A methionine on a loop of NrdH-redoxin sits among several aromatic side chains of the antibody Fv considered here, which also lies across the neighbouring helix. All structures and binding changes that follow come from computation, and none has been checked by experiment.

Target: MTIYTSPSCTNCQALKAYLKNKGIDFKEIDVSIDQDAFSKVVIKTKKMELPIIEYKDKYLVGFNINEIEKLYE

Starting antibody: VH: QVQLQESGPGLVKPSETLSLTCTVSGGSINIENVAWGWIRQPPGKGLEWIGSIEYDGNTNYNPSLKSRVTISVDTSKNQFSLKMNSMTAADTAVYYCARGLLFVSLDSDDPFTAYVNYWGQGTLVTVSS VL: QSALTQPPSVSGAPGQRVAISCTGSSANIGDGNYVHWYQQLPRTAPKLLIYGNHFKTSGVPDRFSGSQSGTSASLVITGLQPEDEADYFCQSYDDKLDANVFGTGTKVTVL

Modelled complex:
């Protein structure tokens, strides 16, 4: 699982806390540093919004627990 | 870190063709999701987008300049270039080369330059007889 | 007429708040058309400050923030510092012109 975040993003901090509590391993990409990676993922989501979750070629924009849990079904 | 450097003549005669080259270092020009662009700024004035080229040769030009602008890429030299014909005094400006990141909107599958994350230092081009 | 209009200048004393507007239209701000901001220090090239309305590049101080509402965007500097004296340009894509457009530019003066 790869997540796209920024330091000033409140929902990004909430996402990280949720994933850690569930014991889900993730790679974090800080978009304030890596604009190239953000540009590539945004071409797929068509929205410049955070957080973004990438898992097995699926993309979720925002922090929604129900949608995250569907990724593991 | 990517760096961009403009090169070319600082003086162009009226009606002649401007030719500028941008050399890219610290990264490859042969990269997806990037547009290699030119932006100009008349002395003491604002910024104007001229156009861009992707590594595969796809170009996008400012419609107000399109009839006299050609942008090309040379991946073997890690360079891209600007040619602008029929220069006039109104074309006197600092010319910047630029690295732009692409975006695709909800209503289109055609990418366009979203924002510029790296700028060259700029080169002044004066159009004078 | 520029597609994106900014005030020509704003000023403030150190520590004060200044705001720079970027006024556009439905063709260039909002509904998938994001606003980006560049800082141009005297006699230098512009550099990216904010992209996607409000995302800051690494190293941009917390006192800078961006926002978008309707067909307008705003760059706000809280706690103005002498080093913030520069020209600021907004930028977006204009769907009618099929072109990237820059705002008219705003000079920030620190008193």
């Amino acid at each position: 699982m790869t997540i796209y975040t920024s330091p000033s993003c409140t929902n990004c901090q909430a996402l990280k806390a949720y994933l850690k509590n569930k014991g889900i391993d993730f790679k974090e990409i800080d978009v304030s540093i890596d604009q190239d990676a953000f540009s590539k993922v945004v071409i797929k989501t068509k929205k410049m919004e955070l957080p973004i979750i990438e898992y097995k070629d699926k993309y979720l924009v925002g922090f929604n627990i129900n949608e995250i849990e569907k990724l593991y079904e | 870190q990517v760096q961009l450097q403009e090169s070319g003549p600082g003086l162009v005669k009226p009606s002649e063709t401007l030719s500028l080259t941008c050399t890219v270092s610290g990264g490859s020009i042969n990269i997806e999701n990037v547009a290699w662009g030119w932006i100009r700024q008349p002395p003491g004035k604002g910024l104007e987008w001229i156009g861009s080229i992707e590594y595969d040769g796809n170009t996008n030009y400012n419609p107000s300049l399109k009839s006299r602008v050609t942008i090309s890429v040379d991946t073997s030299k890690n360079q891209f270039s600007l040619k602008m014909n029929s220069m006039t005094a109104a074309d006197t400006a600092v010319y910047y080369c630029a690295r732009g990141l692409l975006f695709v909107s909800l209503d289109s599958d055609d990418p366009f330059t979203a924002y510029v994350n790296y700028w060259g230092q700029g080169t002044l081009v004066t159009v004078s007889s | 007429q520029s597609a994106l209009t900014q005030p020509p200048s704003v000023s403030g004393a150190p520590g004060q708040r200044v705001a720079i507007s970027c006024t556009g239209s439905s063709a260039n701000i909002g509904d998938g058309n994001y606003v980006h901001w560049y800082q141009q220090l005297p006699r230098t090239a512009p550099k990216l400050l904010i992209y996607g309305n409000h995302f800051k590049t690494s190293g941009v101080p917390d006192r800078f923030s961006g926002s978008q509402s309707g067909t307008s965007a705003s760059l706000v500097i809280t706690g103005l510092q002498p080093e913030d004296e520069a020209d600021y340009f907004c930028q977006s894509y204009d769907d009618k012109l099929d072109a990237n457009v820059f705002g008219t530019g705003t000079k920030v003066t620190v008193l």

Numbering runs sequentially along each chain. Antibody residues are marked heavy-chain or light-chain, and unmarked ones, such as that methionine, M48, belong to the target. Each design is built on and compared with the current lead, initially the starting antibody.

What does heavy-chain L106→W/N117→S do in CDR-H3, where the leucine rests against K46 and the asparagine hydrogen-bonds to D36?

Result: A large predicted loss. Neither new residue keeps a steady target contact. Serine may be too short to reach D36 and tryptophan awkward beside K46, but their effects cannot be separated.

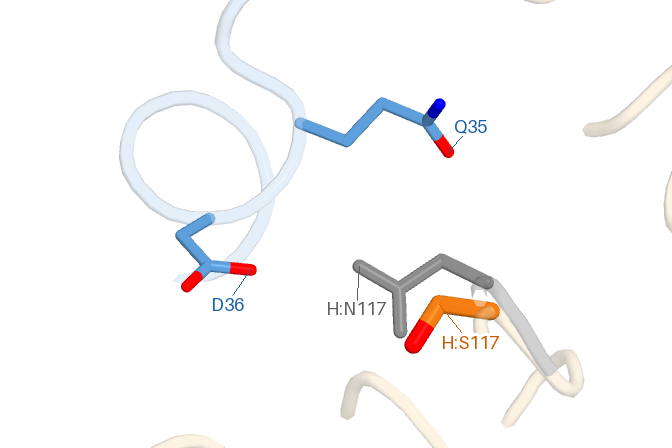
Heavy-chain N117→S near Q35 and D36, with the old side chain gray, the new one orange and target residues blue. Dashes in these pictures mark polar contacts in a single prediction; the description keeps to bonds found in a majority of the models.

Heavy-chain N33, in CDR-H1, touches K40 and I43, while light-chain S58, in CDR-L2, touches I33 and shares a backbone hydrogen bond with S32. How does heavy-chain N33→D/light-chain S58→D fare?

Result: The pair is predicted to weaken binding. The light-chain contacts survive, but heavy-chain D33 loses K40 despite their opposite charges, and two contacts with D36 disappear. Extra negative charge may sit poorly near that aspartate.

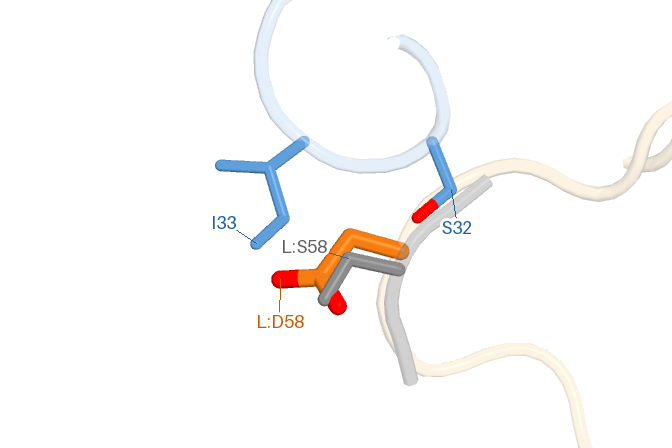
Light-chain S58→D beside S32 and I33.

Consider heavy-chain L102→W/S105→Q/light-chain Y34→W. The leucine's backbone bonds to S39, the serine grazes K46, and the CDR-L1 tyrosine lies against M48 and bonds to its backbone. What follows?

Result: Affinity is expected to fall sharply. Both heavy-chain positions disengage, and light-chain W34 touches M48 without the hydrogen bond. The added bulk plausibly displaces CDR-H3.

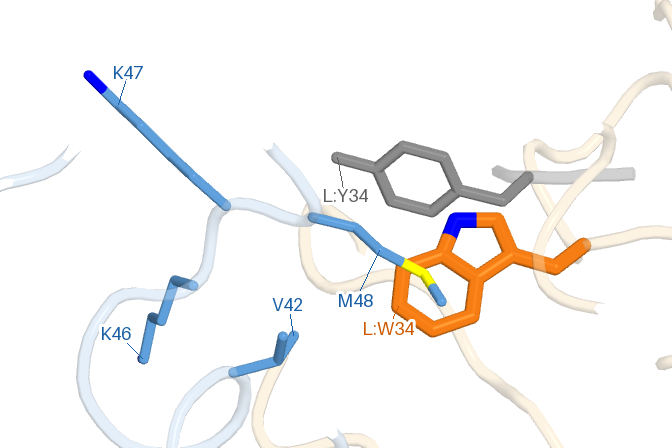
Light-chain Y34→W with V42, K46, K47 and M48.

What about heavy-chain Y115→E, replacing a CDR-H3 ring that lies against Q35 and M48?

Result: This mutation is expected to reduce affinity. Glutamate only brushes Q35 and leaves M48, probably because a charged carboxylate cannot supply the ring's broad packing surface.

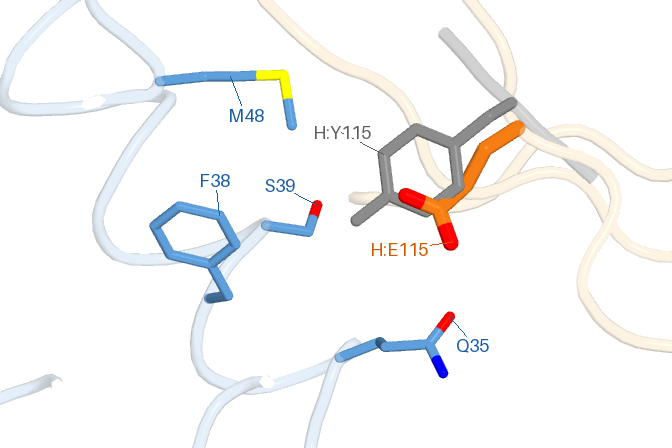
Heavy-chain Y115→E with Q35, F38, S39 and M48.

Heavy-chain L101 contacts Q35, D36 and S39. Light-chain Y34 bonds to the M48 backbone, and light-chain Y51, in the framework, bonds to the V31 backbone and touches Q35 and F38. Where does heavy-chain L101→K/light-chain Y34→F/Y51→F take us?

Result: To a large predicted loss, with no reliable bound arrangement. Removing both hydroxyls and putting a charge at a packing position could each contribute.

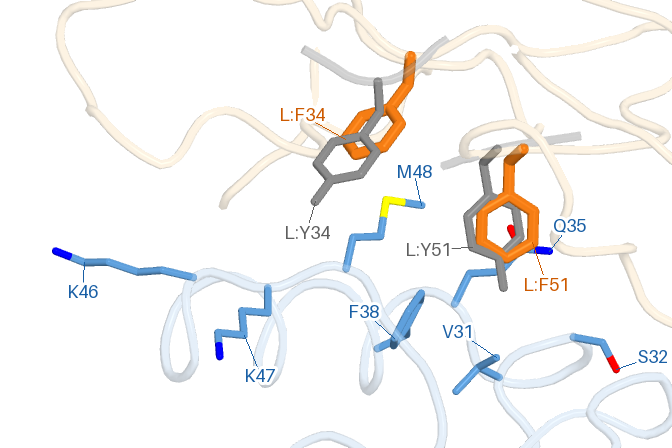
Light-chain Y51→F/Y34→F with V31, S32, Q35, F38, K46, K47 and M48.

Heavy-chain V116, in CDR-H3, has no steady target contact. What is the effect of heavy-chain V116→A?

Result: It is predicted to weaken binding. Alanine makes no contact either, but heavy-chain N117 releases D36 and light-chain H36 releases M48. The valine may brace the loop from behind.

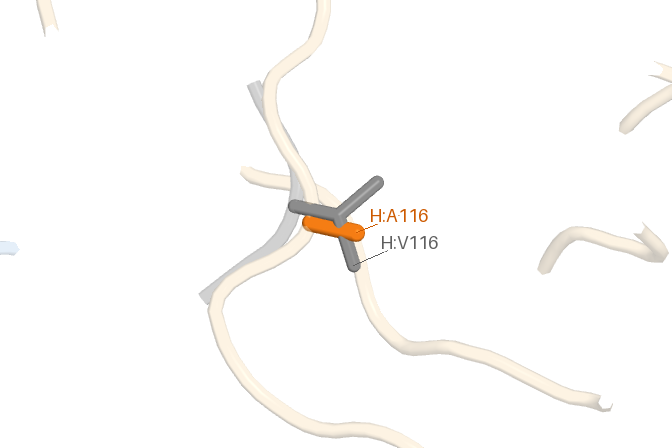
Heavy-chain V116→A, with no target residue near enough to draw.

How does the helix receive heavy-chain L101→W, where leucine spans Q35, D36 and S39?

Result: A predicted loss. Tryptophan trades Q35 for K40 and hydrogen-bonds to S39, but the bonds from heavy-chain L102 to S39, heavy-chain N117 to D36 and light-chain Y51 to V31 all break. The larger ring seems to make its contacts at its neighbours' expense.

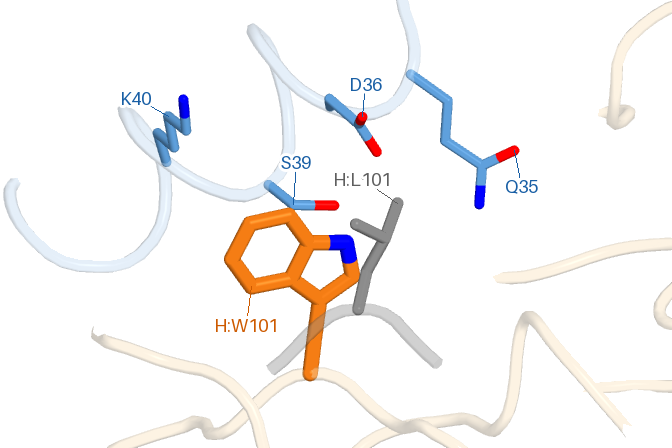
Heavy-chain L101→W with Q35, D36, S39 and K40.

Light-chain T57, in CDR-L2, only skims S32 and Q35. What comes of light-chain T57→P?

Result: A predicted gain, and this design becomes the current lead. Proline settles against Q35, heavy-chain Y115 bonds to Q35 and heavy-chain N33 to S39, though some packing on I43 and K46 goes. Proline's rigid ring may hold the loop in a suitable shape.

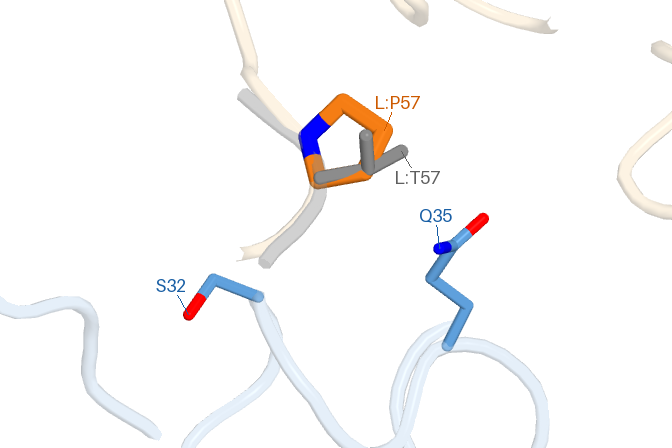
Light-chain T57→P beside S32 and Q35.

Now take heavy-chain N33→S/L101→F/light-chain F55→K. The asparagine contacts S39 and K40, the leucine Q35, D36 and S39, and the CDR-L2 phenylalanine F38, M48, E49 and L50. What would you expect?

Result: The combination is predicted to weaken binding greatly, and no convincing complex emerges. Lysine on a mostly hydrophobic patch is one suspect, crowding at heavy-chain 101 another.

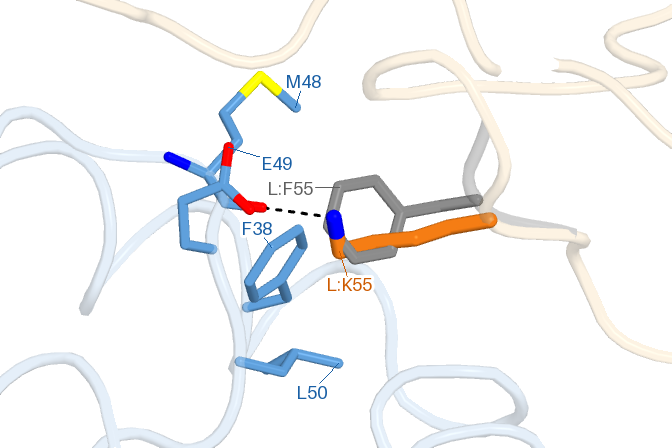
Light-chain F55→K with F38, M48, E49 and L50.

Light-chain G52, also in CDR-L2, scarcely reaches M48. What happens with light-chain G52→P?

Result: The predicted loss is large. Proline does touch M48, but the recently gained bonds to S39 and Q35 vanish. This position may need a backbone shape that glycine allows and proline forbids.

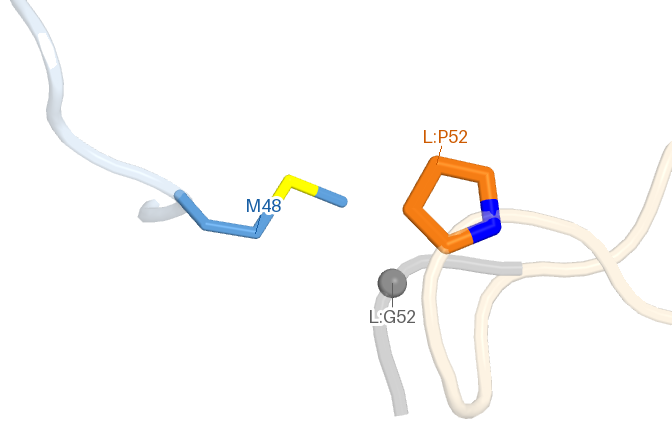
Light-chain G52→P beside M48.

What of heavy-chain N33→H/F103→S? The asparagine bonds to S39 and touches K40, and the phenylalanine covers V42 and M48.

Result: Together they are expected to enhance affinity, and both join light-chain P57 in the current lead. Histidine keeps only K40, and serine makes just glancing contacts. However, heavy-chain V104 regains I43, heavy-chain D109 again forms a salt bridge with K46, and light-chain Y34 reaches K47. Removing the ring may let CDR-H3 settle, though neither mutation can be credited separately.

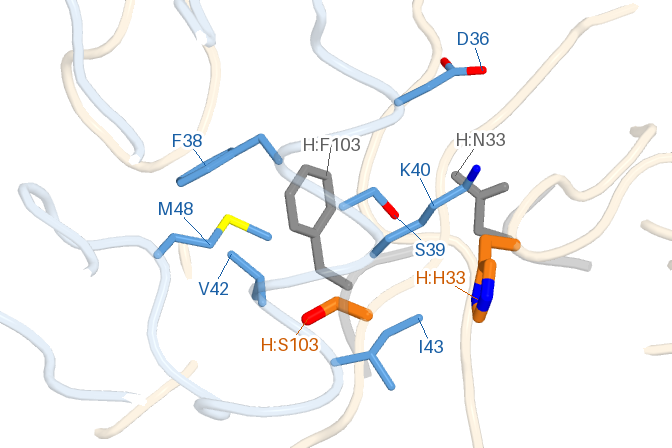
Heavy-chain N33→H/F103→S with D36, F38, S39, K40, V42, I43 and M48.

That serine lies just within reach of V42, I43 and M48. What does heavy-chain S103→T change?

Result: Predicted binding is essentially unchanged, and serine stays. Threonine packs against M48 while light-chain H36 loses it, so the contacts may simply offset each other.

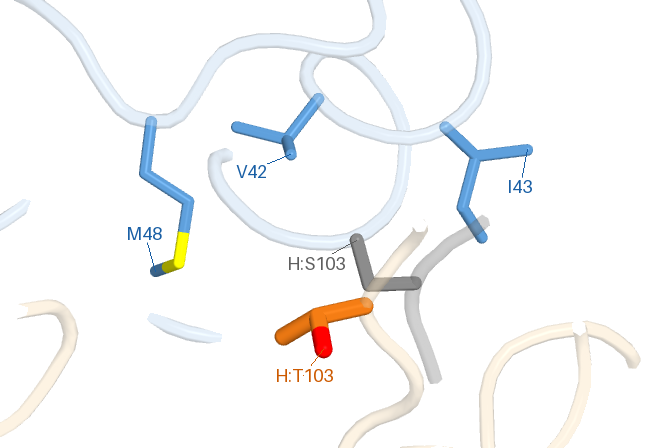
Heavy-chain S103→T with V42, I43 and M48.

And heavy-chain S103→I/S108→N, which alters the same serine and another that brushes K46?

Result: No clear predicted gain or loss, so the current lead stands. Isoleucine hardly meets M48, asparagine has no steady contact, and the K46 salt bridge goes. Extra hydrophobic bulk at heavy-chain 103 appears to offer little.

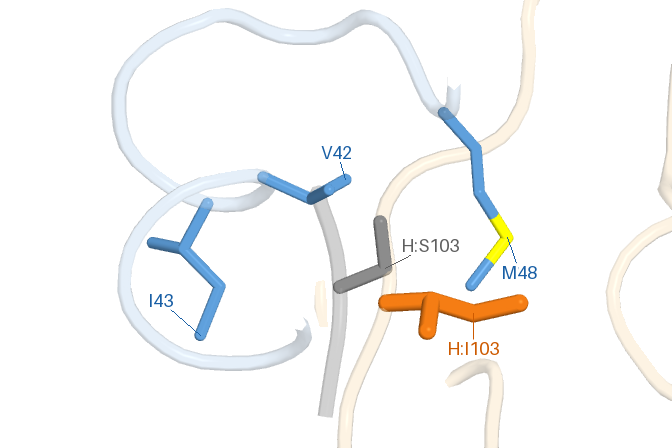
Heavy-chain S103→I with V42, I43 and M48.

Heavy-chain D109 pairs with K46, heavy-chain Y115 touches M48, and light-chain F55 covers F38, M48, E49 and L50. How does heavy-chain D109→E/Y115→F/light-chain F55→D do?

Result: It is expected to reduce affinity severely, leaving no dependable binding pose. The heavy-chain mutations are conservative, so suspicion falls, without proof, on an aspartate facing hydrophobic residues and the like-charged E49.

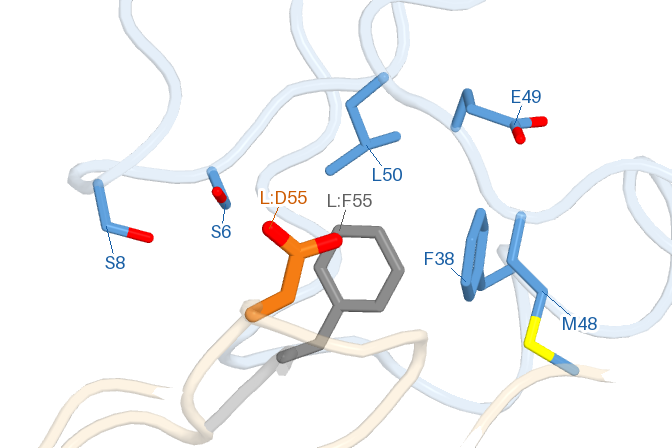
Light-chain F55→D with S6, S8, F38, M48, E49 and L50.

What about heavy-chain L106→W/light-chain Y34→G/Y51→D? The leucine touches K46, while the tyrosines bond to the M48 and V31 backbones and pack around K47, M48, Q35 and F38.

Result: A steep predicted loss, with the antibody's placement uncertain. Glycine and aspartate probably cannot replace the tyrosines' reach and surface, although the tryptophan may share responsibility.

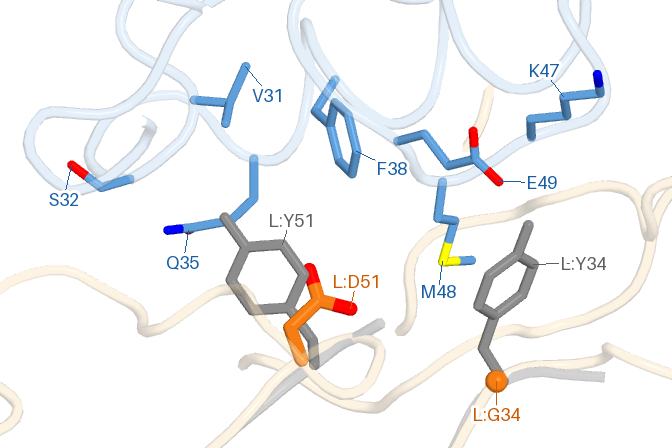
Light-chain Y51→D/Y34→G, overlaid on the earlier design's pose, with V31, S32, Q35, F38, K47, M48 and E49.

Light-chain D31 in CDR-L1 and light-chain D95 in CDR-L3 have no steady target contact, whereas light-chain F55 spans F38, M48, E49 and L50. What does light-chain D31→P/F55→I/D95→T bring?

Result: The trio is predicted to strengthen binding and becomes the current lead. Isoleucine keeps F38 and L50, light-chain Y34 adds packing and a hydrogen bond with E49, and light-chain Y51 reaches M48. A smaller hydrophobic side chain may make room for the tyrosines. The other two positions still touch nothing steadily, but could act through loop shape or reduced negative charge.

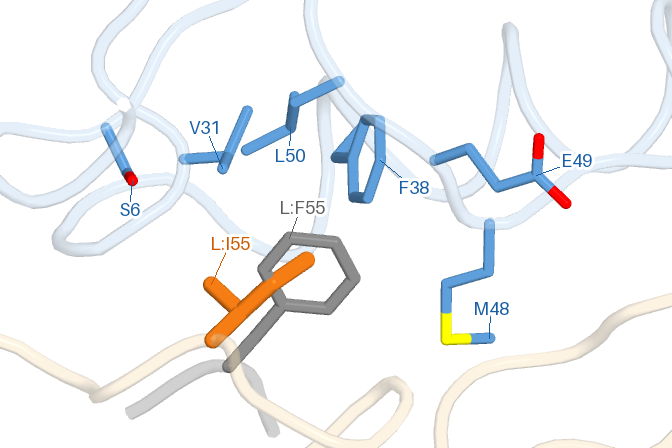
Light-chain F55→I with S6, V31, F38, M48, E49 and L50.

This design is the best overall, a large predicted gain over the start, with a confidently modelled interface. It carries heavy-chain N33→H/F103→S and light-chain D31→P/F55→I/T57→P/D95→T.

Final antibody: VH: QVQLQESGPGLVKPSETLSLTCTVSGGSINIEHVAWGWIRQPPGKGLEWIGSIEYDGNTNYNPSLKSRVTISVDTSKNQFSLKMNSMTAADTAVYYCARGLLSVSLDSDDPFTAYVNYWGQGTLVTVSS VL: QSALTQPPSVSGAPGQRVAISCTGSSANIGPGNYVHWYQQLPRTAPKLLIYGNHIKPSGVPDRFSGSQSGTSASLVITGLQPEDEADYFCQSYDTKLDANVFGTGTKVTVL

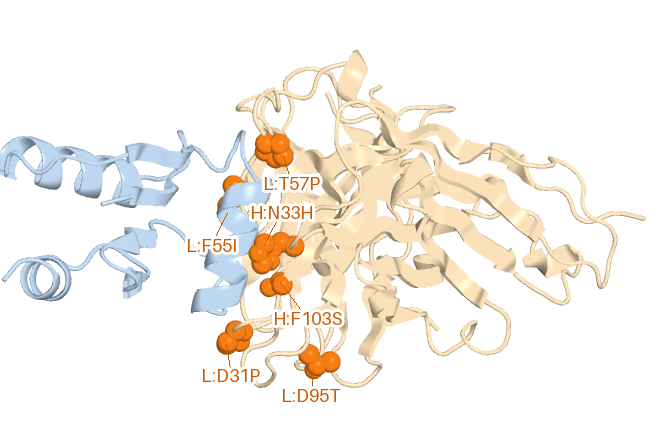
The final complex, with the target pale blue, the antibody pale orange and the mutated side chains as orange spheres.

So what does this target want? The predictions favor rings around M48, supplied by heavy-chain Y115 and light-chain Y34, H36 and Y51, with the light-chain tyrosines also bonding to exposed target backbone. They favor an uncharged hydrophobic residue at light-chain 55 against F38 and L50, and proline at light-chain 57. Along the helix, the best design uses leucine at heavy-chain 101, a backbone bond from heavy-chain L102 to S39, and packing from heavy-chain H33 and V104. Salt bridges join heavy-chain R99 to D36 and heavy-chain D109 to K46, while heavy-chain 103 can stay small.

The predictions disfavor tryptophan at heavy-chain 101, glutamate at heavy-chain 115, alanine at heavy-chain 116 and proline at light-chain 52. With less certainty, since these mutations came in groups, they also argue against charge at light-chain 55, tryptophan elsewhere in CDR-H3, and replacing either light-chain tyrosine.